Antibody mutations at a loop and strand site on bacterial S-adenosylhomocysteine hydrolase

This site mixes exposed aliphatic side chains with charged groups, a threonine hydroxyl and stretches of open backbone. An antibody has to cover the greasy parts without stripping water from polar groups that it cannot pair. The target was a bacterial S-adenosylhomocysteine hydrolase, possibly just one domain of it. All structures and binding effects here were computed, and none was measured.

Target sequence: MKTSKVKQRILDYLSARPDENAFIRSEFNALSKSRSGVDKAIRALVAEGLLVRGGYGVLVRGKVGTLTGAVIPAVPVDQFSREVLQKLGVSYGPNSALRAYNDDRSTQIPVWLAYEIGGSRIVRKIYSGKRMVNYERRGKWVPMSR

Starting Fv: VH: QVQLQESGPGLVKPSETLSLTCTVSGFSISSSVWHWVRQAPGKGLEWLGVIDKKGRTKYNTPFTSRLTISVDTSKNQFSLKLSSVTAADTAVYYCARDGESSLDHWGQGTLVTVSS VL: EIVLTQSPDFQSVTPKEKVTITCRASQSVLGFLHWYQQKPDQSPKLLIKHTSTLVSGIPSRFSGSGSGTDFTLTINSLEAEDAATYYCQQQFGGTITFGQGTKLEIK

Folding the sequences together gives this model.
């Protein structure tokens, strides 16, 4: 299947899901038997700004920032990271620092994005620019390679 | 359902200030980005400016010295003031909502005539 | 400023024919090109966003294509209700510009 046909199939897939902002690369597997054809189509859509890379195998709808004119994710990383974790089947919740703040055990507002993931083995690399998602597993930080 | 309605005087004298208000219903004004666009009779669409969720503004270059866009969250309204008007400012004025870098909802428009 | 130039300015068209309207940008707008329909005495209506995404409720006879600087709006079987003025629009670079418009009339 030609790359232009696969690109259109991806666009149709996105159009059918107007309330979703983040997509896992594997969602596109059924759109073509050619893995390289799908990857070429994704690169074209990223080059066009209609998709933005948001992590390992993570693609996010792109938009033009109203005042900056730059291509950015359509929704912030805190929103699209939750979509990604839901699609991966990861149960997630507030991490230890956020729980302490919410329970009035700490007055410090957490400065980075983090999730408690319980016993999940899945630690997907998710980011927007320099802002990366961090994980706790049963209250302990998961080391993440940068 | 999001609805936008422009209101304001339909006649403005030259050199005075054109003042319009857009009333938004069905959606919180602080949760989106809002634009003003105008159309002179028989002419094309001309973008005037935008106000974002944080109240920051950007204006089309010819209007930077004359245009002010503001928001009143308590009334769910945003407004346009265009100073020192001339006959060239006669147009239908539209307010619109920004939906992912496109204008997905528009008011019905209000004609403003600049005449002595 | 990114200038959008539409072609043609005006077209008289027989019902059920295919209509093609082009929009050329003075510099790349990537995939961020949108199309609007405006009927007489009405506000503009968004038809297609992001080059080729048909807005909910818009008939499937409308389609969009292109990338970068060259874009096309197609009506695959013109109906009488499609008589209107059509505008392309971009927001790349932080400033909105519109094409000059293309007026379609029915023969």
């Amino acid at each position: 299947m030609k790359t232009s046909k696969v690109k259109q199939r991806i666009l149709d897939y996105l159009s059918a899901r107007p309330d979703e902002n983040a997509f896992i690369r594997s969602e596109f597997n059924a759109l073509s038997k050619s893995r390289s054809g799908v990857d070429k189509a994704i690169r074209a859509l990223v080059a066009e700004g209609l998709l933005v890379r948001g992590g390992y195998g993570v693609l996010v709808r792109g938009k033009v920032g109203t005042l900056t004119g730059a291509v950015i994710p359509a929704v912030p990383v805190d929103q699209f990271s939750r979509e990604v974790l839901q699609k991966l089947g990861v149960s997630y919740g507030p991490n230890s620092a956020l729980r302490a703040y919410n329970d009035d055990r700490s007055t410090q507002i957490p400065v980075w994005l983090a999730y408690e993931i319980g016993g999940s083995r899945i630690v997907r690399k998710i980011y927007s620019g320099k802002r990366m998602v961090n994980y706790e597993r049963r209250g302990k930080w998961v080391p993440m390679s940068r | 359902q999001v609805q936008l309605q422009e209101s304001g005087p339909g006649l403005v004298k030259p050199s005075e200030t054109l003042s319009l208000t857009c009333t938004v219903s069905g959606f919180s004004i602080s949760s989106s980005v809002w634009h003003w666009v105008r159309q002179a009779p028989g002419k094309g669409l001309e973008w005037l400016g935008v106000i974002d969720k944080k109240g920051r503004t950007k204006y089309n270059t010819p209007f930077t010295s004359r245009l002010t866009i503001s928001v009143d969250t308590s009334k769910n309204q945003f407004s346009l003031k265009l100073s020192s008007v001339t006959a060239a400012d006669t147009a239908v004025y539209y307010c619109a909502r920004d939906g992912e870098s496109s204008l997905d909802h528009w008011g019905q428009g209000t004609l403003v005539t600049v005449s002595s | 400023e990114i200038v959008l130039t539409q072609s043609p300015d005006f077209q008289s068209v027989t019902p059920k024919e295919k209509v093609t309207i082009t929009c050329r940008a003075s510099q790349s707008v990537l995939g961020f090109l949108h199309w609007y329909q405006q009927k007489p005495d009405q506000s503009p209506k968004l038809l297609i966003k992001h080059t080729s995404t048909l807005v909910s409720g818009i008939p499937s006879r409308f389609s969009g294509s292109g990338s970068g600087t060259d874009f096309t709006l197609t009506i695959n079987s013109l109906e009488a209700e499609d008589a209107a003025t059509y505008y392309c629009q971009q927001q790349f670079g932080g400033t909105i510009t519109f094409g000059q418009g293309t007026k379609l009339e029915i023969k």

Numbering runs sequentially along each chain, not by an antibody scheme. Antibody residues are labelled VH or VL. Each variant was made from, and compared with, the baseline, meaning the best design up to that point.

1. VH R56→K/VL F32→Y changed an arginine that rested on target L67 and a phenylalanine nestled among target G49, L50, G62, K63 and V64. Predicted binding with this pair worsened sharply. No reliable bound arrangement emerged, so there were no new contacts to read. Both swaps looked conservative, and this variant alone could not apportion the blame.

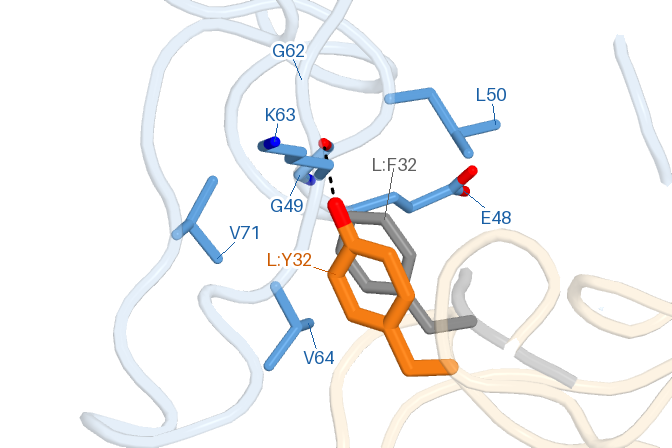
VL F32→Y beside target E48, G49, L50, G62, K63, V64 and V71, with the old side chain gray, the new one orange and the target residues blue. Each close-up shows one of several predicted models, with close polar atoms joined by dashes; the description keeps to bonds found in a majority of the models.

2. VL F32→Y alone added a hydroxyl to the ring lying against target L50 and V64. With it in place, the target was expected to be held far more weakly. Again the complex could not be placed with confidence. Tyrosine thus sufficed for a large loss, probably because the niche lacked room or a partner for its hydroxyl.

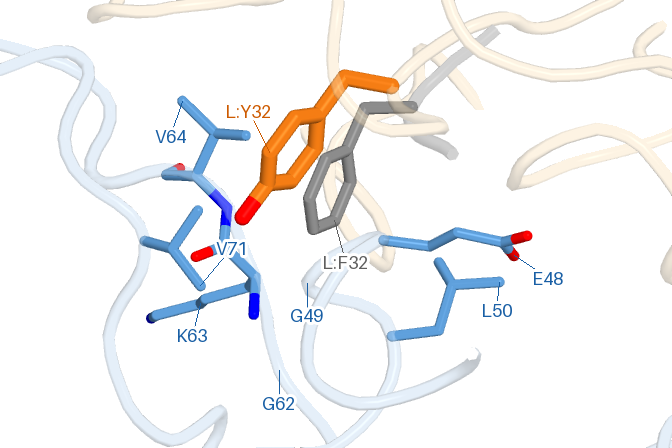
VL F32→Y laid onto the baseline pose, near target G49, L50, K63 and V64.

3. VH R56→F/VL L30→N replaced the side chains touching target L67 and E48, respectively. The computed effect was strongly unfavorable for binding. The model gave no trustworthy pose. Losing the arginine's charge or the leucine's nonpolar surface might have mattered, but neither mutation was tried alone.

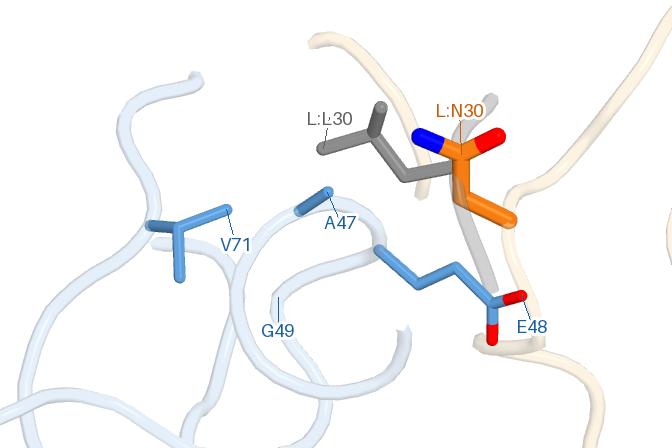
VL L30→N with target A47, E48, G49 and V71.

4. VH V33→D put a carboxylate in CDR-H1, where valine had leaned against target T66. Modelled binding improved, and this variant became the baseline. The aspartate kept the packing and added a hydrogen bond to T66, while VL F92 gained contact with target V64. The likely benefit was a partner for the threonine hydroxyl, which valine could not supply.

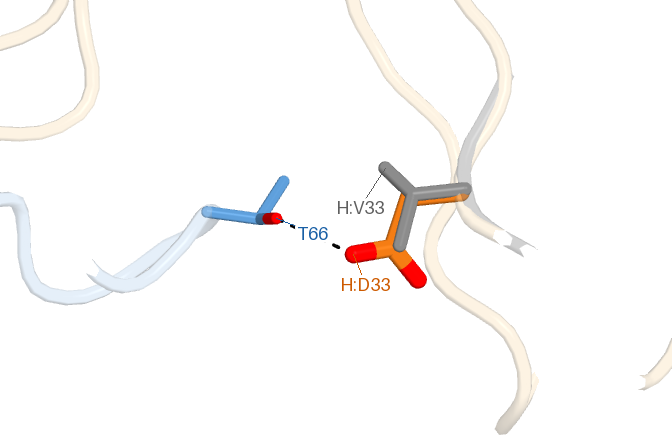
VH V33→D next to target T66.

5. VH S101→D altered a CDR-H3 serine that touched target V64 and hydrogen-bonded to its backbone. Had it been adopted, the predicted hold on the target would have been much weaker. No dependable structure resulted. Serine is small and can donate or accept a hydrogen bond, so a larger, charged acceptor may have been a poor fit so close to the target strand.

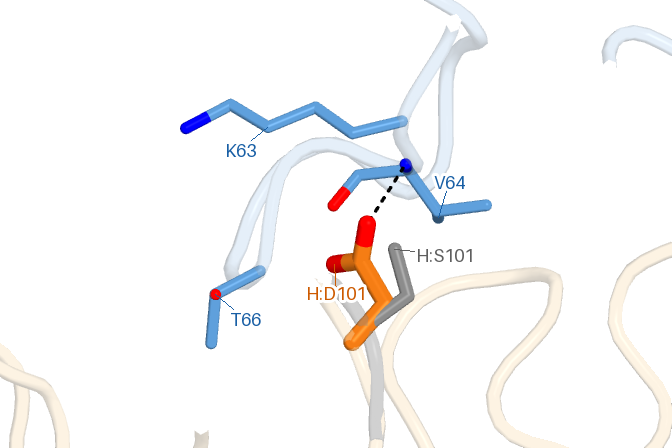
VH S101→D with target K63, V64 and T66.

6. VH S101→F swapped the same serine, with its bond to the target V64 backbone, for an aromatic ring. The predicted effect on binding was highly unfavorable. The docking was too uncertain to interpret. Since both a charged and a hydrophobic replacement fared badly, the position seemed to need something small and neutral.

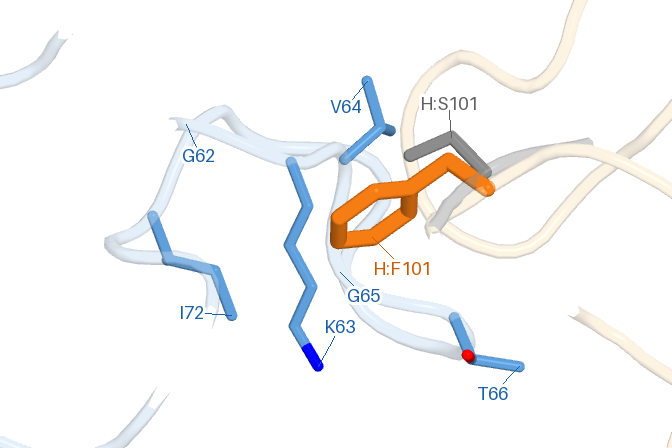
VH S101→F overlaid on the baseline pose, with target G62 through T66 and I72.

7. VH E100→L replaced a CDR-H3 glutamate that had no consistent contact with the target. Binding was predicted to improve, and the leucine joined VH D33 in the baseline. It lay against target K63, and VH K58 recovered a hydrogen bond to the target L67 backbone seen in the starting design. A lysine offers a hydrocarbon stem as well as a charge, and leucine plausibly used that surface where glutamate had formed no lasting salt bridge.

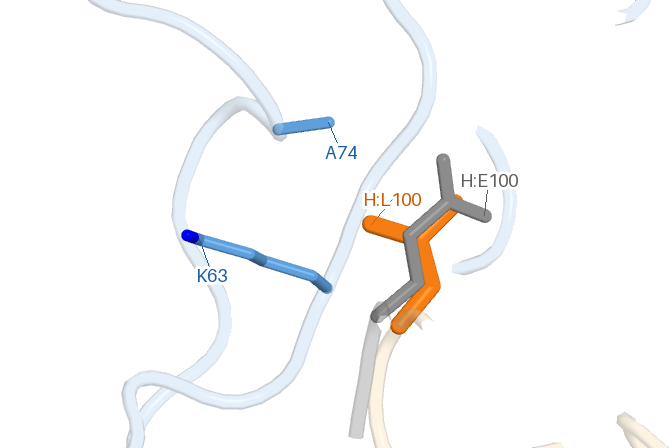
VH E100→L near target K63 and A74.

8. VH R56→Y/VL F32→E changed the arginine on target L67 and the ring between target L50 and the G62 to V64 strand. With both adopted, the target was expected to be held much more loosely. No credible pose was found. Burying a carboxylate in the ring's place would probably be costly, although its share could not be separated from the tyrosine's.

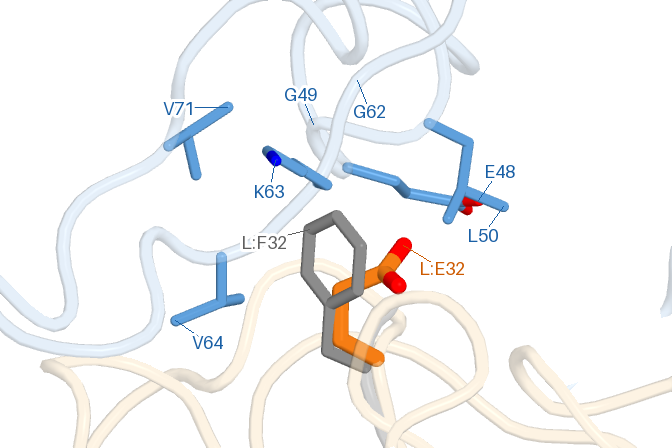
VL F32→E superimposed on the baseline pose, among target E48, G49, L50, K63 and V64.

9. VL F32→N put a small, neutral amide in place of that ring against target L50 and V64. The computed effect was very unfavorable for binding. The antibody had no well-defined placement. Evidently a large loss needed no added charge, and giving up the ring's broad nonpolar face was the likelier cause.

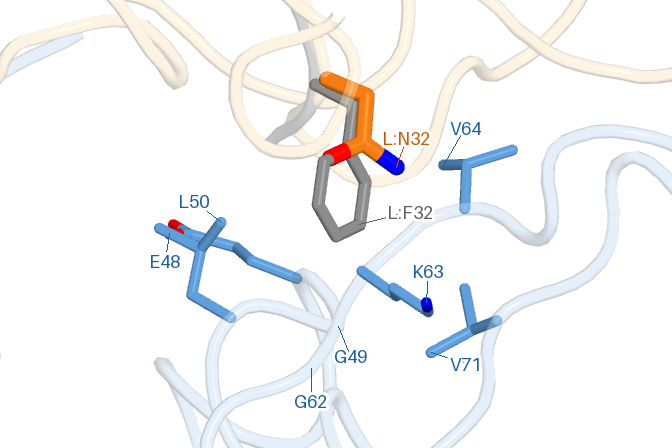
VL F32→N on the baseline pose, with target G49, L50, G62, K63 and V64.

10. VL F32→T offered a short, branched side chain to the patch around target L50 and V64 that phenylalanine had covered. Predicted binding fell steeply. The bound geometry was again unresolved. Tyrosine, asparagine and threonine had now each done poorly alone, suggesting that the niche called for both the shape and the nonpolar character of phenylalanine.

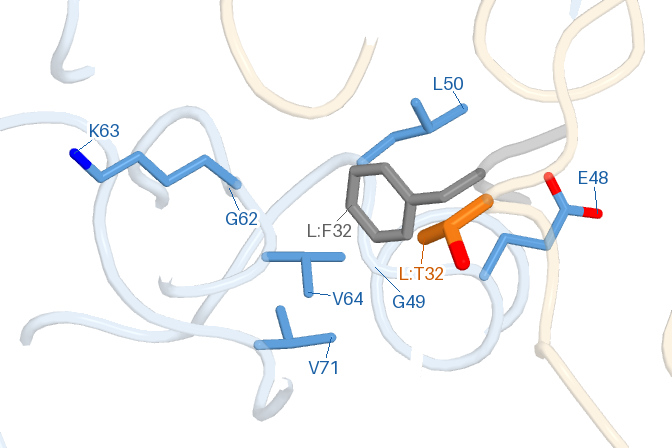
VL F32→T beside target G49, L50, G62, K63 and V64.

11. VH G99→Y/VL F92→A enlarged a CDR-H3 glycine with no stable target contact and trimmed a CDR-L3 ring that lay on target V64 and V71. With these adopted, the target was predicted to be held more tightly, and both entered the baseline. VH Y99 hydrogen-bonded to the backbone of target P18, while VL A92 only grazed V64. Elsewhere, VH L100 moved from target K63 to R61, and VH D52 and K58 settled against target T66. VH D33 kept its hydrogen bond to T66 but lost its packing, and VH K58 lost its bond to the L67 backbone. The new anchor, the repacking or both may have helped, and neither mutation could take sole credit.

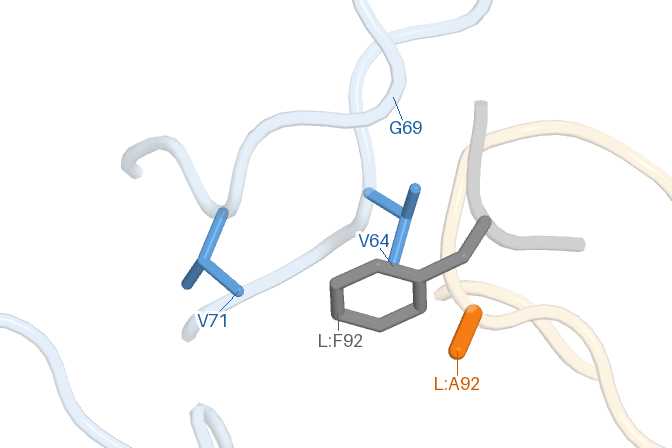
VL F92→A with target V64, G69 and V71.

12. VH Y99→F/VL G94→A removed the hydroxyl from the tyrosine bonded to target P18 and added a methyl to a CDR-L3 glycine skimming target V64, G65, T66 and G69. The modelled effect was strongly unfavorable for binding. VH F99 rested on P18 without the hydrogen bond, VL A94 brushed target T66, L67 and G69, and VH K58 came away from T66. The missing bond or crowding at the target loop could each have been responsible.

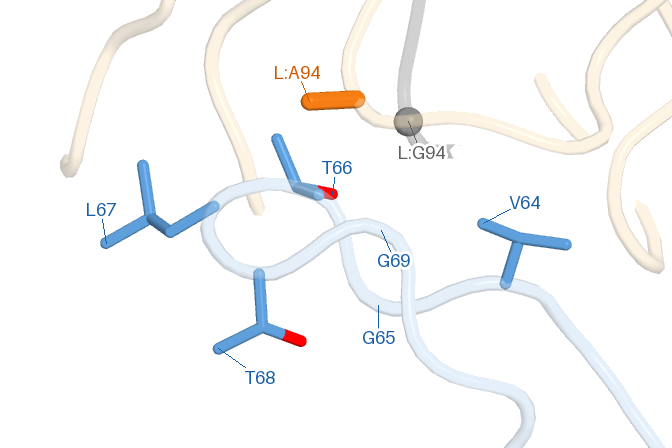
VL G94→A alongside target V64 through G69.

13. VH D33→E lengthened the acid that hydrogen-bonded to target T66. Predicted binding held about level, and the baseline kept aspartate. Glutamate also bonded to T66, although VH D52 lost its contact there. Offering an acceptor appeared to matter more than the exact reach.

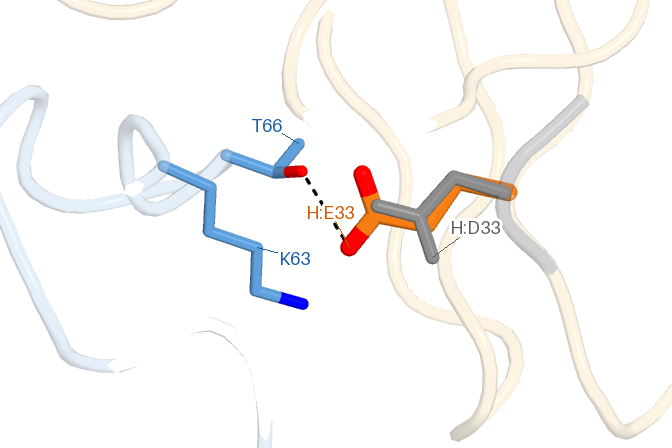
VH D33→E near target K63 and T66.

14. VH T57→V exchanged a hydroxyl for a methyl at a CDR-H2 position that scarcely reached target L67. Had it been adopted, the expected hold would have been about equally tight, so threonine stayed. Valine made the same marginal contact, and the position was probably too peripheral for so small a change to register.

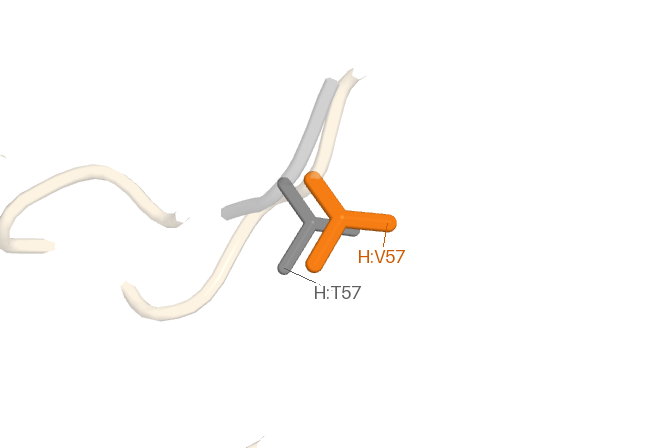
VH T57→V, with no target residue close enough to be drawn.

15. VH S101→D was tried on the updated baseline, where serine still touched target V64 and bonded to its backbone. The computed effect on binding was again severely unfavorable. This time a pose could be read: aspartate kept both V64 interactions and touched target K63, while VL F32 gained contact with target G62. Those contacts did not explain the loss. One possibility was the cost of dehydrating a carboxylate in a spot suited to a small, neutral group.

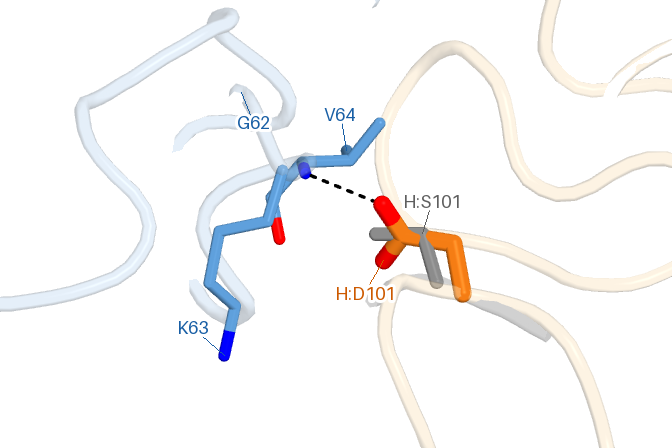
VH S101→D beside target G62, K63 and V64.

16. VL A92→V/G94→A enlarged two CDR-L3 residues, the first just reaching target V64 and the second lightly touching V64, G65, T66 and G69. Binding with the pair was predicted to worsen greatly. VL V92 still hardly met V64, VL A94 pressed on target L67, and VH K58 lost contact with target T66. Variant 12 shared both VL G94→A and that lost contact, which cast suspicion on the added methyl without isolating it.

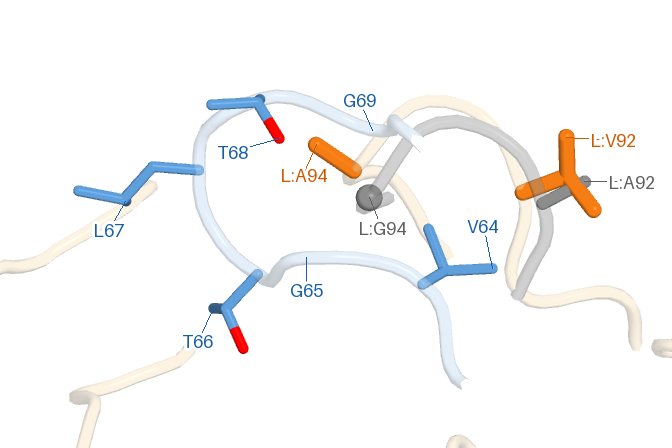
VL A92→V/G94→A alongside target V64 through G69.

The best design overall was variant 11, carrying VH V33→D/G99→Y/E100→L and VL F92→A. Its predicted binding was far better than that of the starting Fv, and its interface was modelled with confidence.

Final Fv: VH: QVQLQESGPGLVKPSETLSLTCTVSGFSISSSDWHWVRQAPGKGLEWLGVIDKKGRTKYNTPFTSRLTISVDTSKNQFSLKLSSVTAADTAVYYCARDYLSSLDHWGQGTLVTVSS VL: EIVLTQSPDFQSVTPKEKVTITCRASQSVLGFLHWYQQKPDQSPKLLIKHTSTLVSGIPSRFSGSGSGTDFTLTINSLEAEDAATYYCQQQAGGTITFGQGTKLEIK

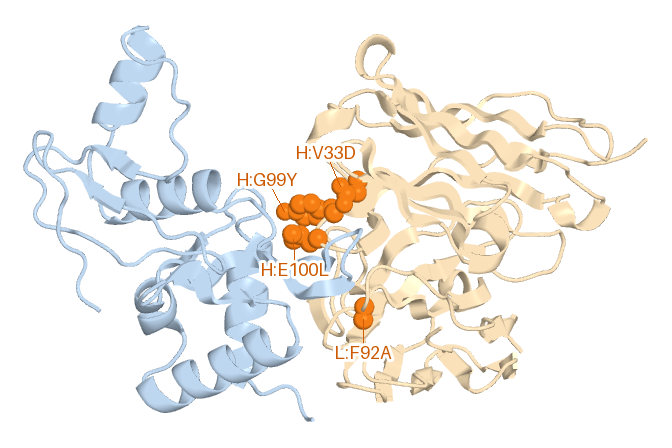
The whole final complex, with the target pale blue, the antibody pale orange and the side chains that differ from the start as orange spheres.

On the VL side, the predictions favored phenylalanine at position 32, seated against target G49, L50, K63 and V64. Around it, VL L30 and the backbone of VL G31 engaged target E48, VL H50 covered target L50, and VL S52 hydrogen-bonded to target Q8.

On the VH side, they favored serine at 101 for the target V64 backbone, either acid at 33 for target T66, and a nonpolar leucine at 100 near target R61 and K63. Tyrosine at VH 99, reaching the target P18 backbone, was favored together with alanine at VL 92. VH D52, R56 and K58 lined the target loop at T66 and L67, though R56 was never changed alone. VH K53 sat near the like charge of target K63, a possible liability left untested.

The predictions argued most clearly against polar replacements at VL 32, even tyrosine, and against an acid or a bulky ring at VH 101. More tentatively, they favored keeping the hydroxyl of VH Y99 and leaving VL 94 as glycine.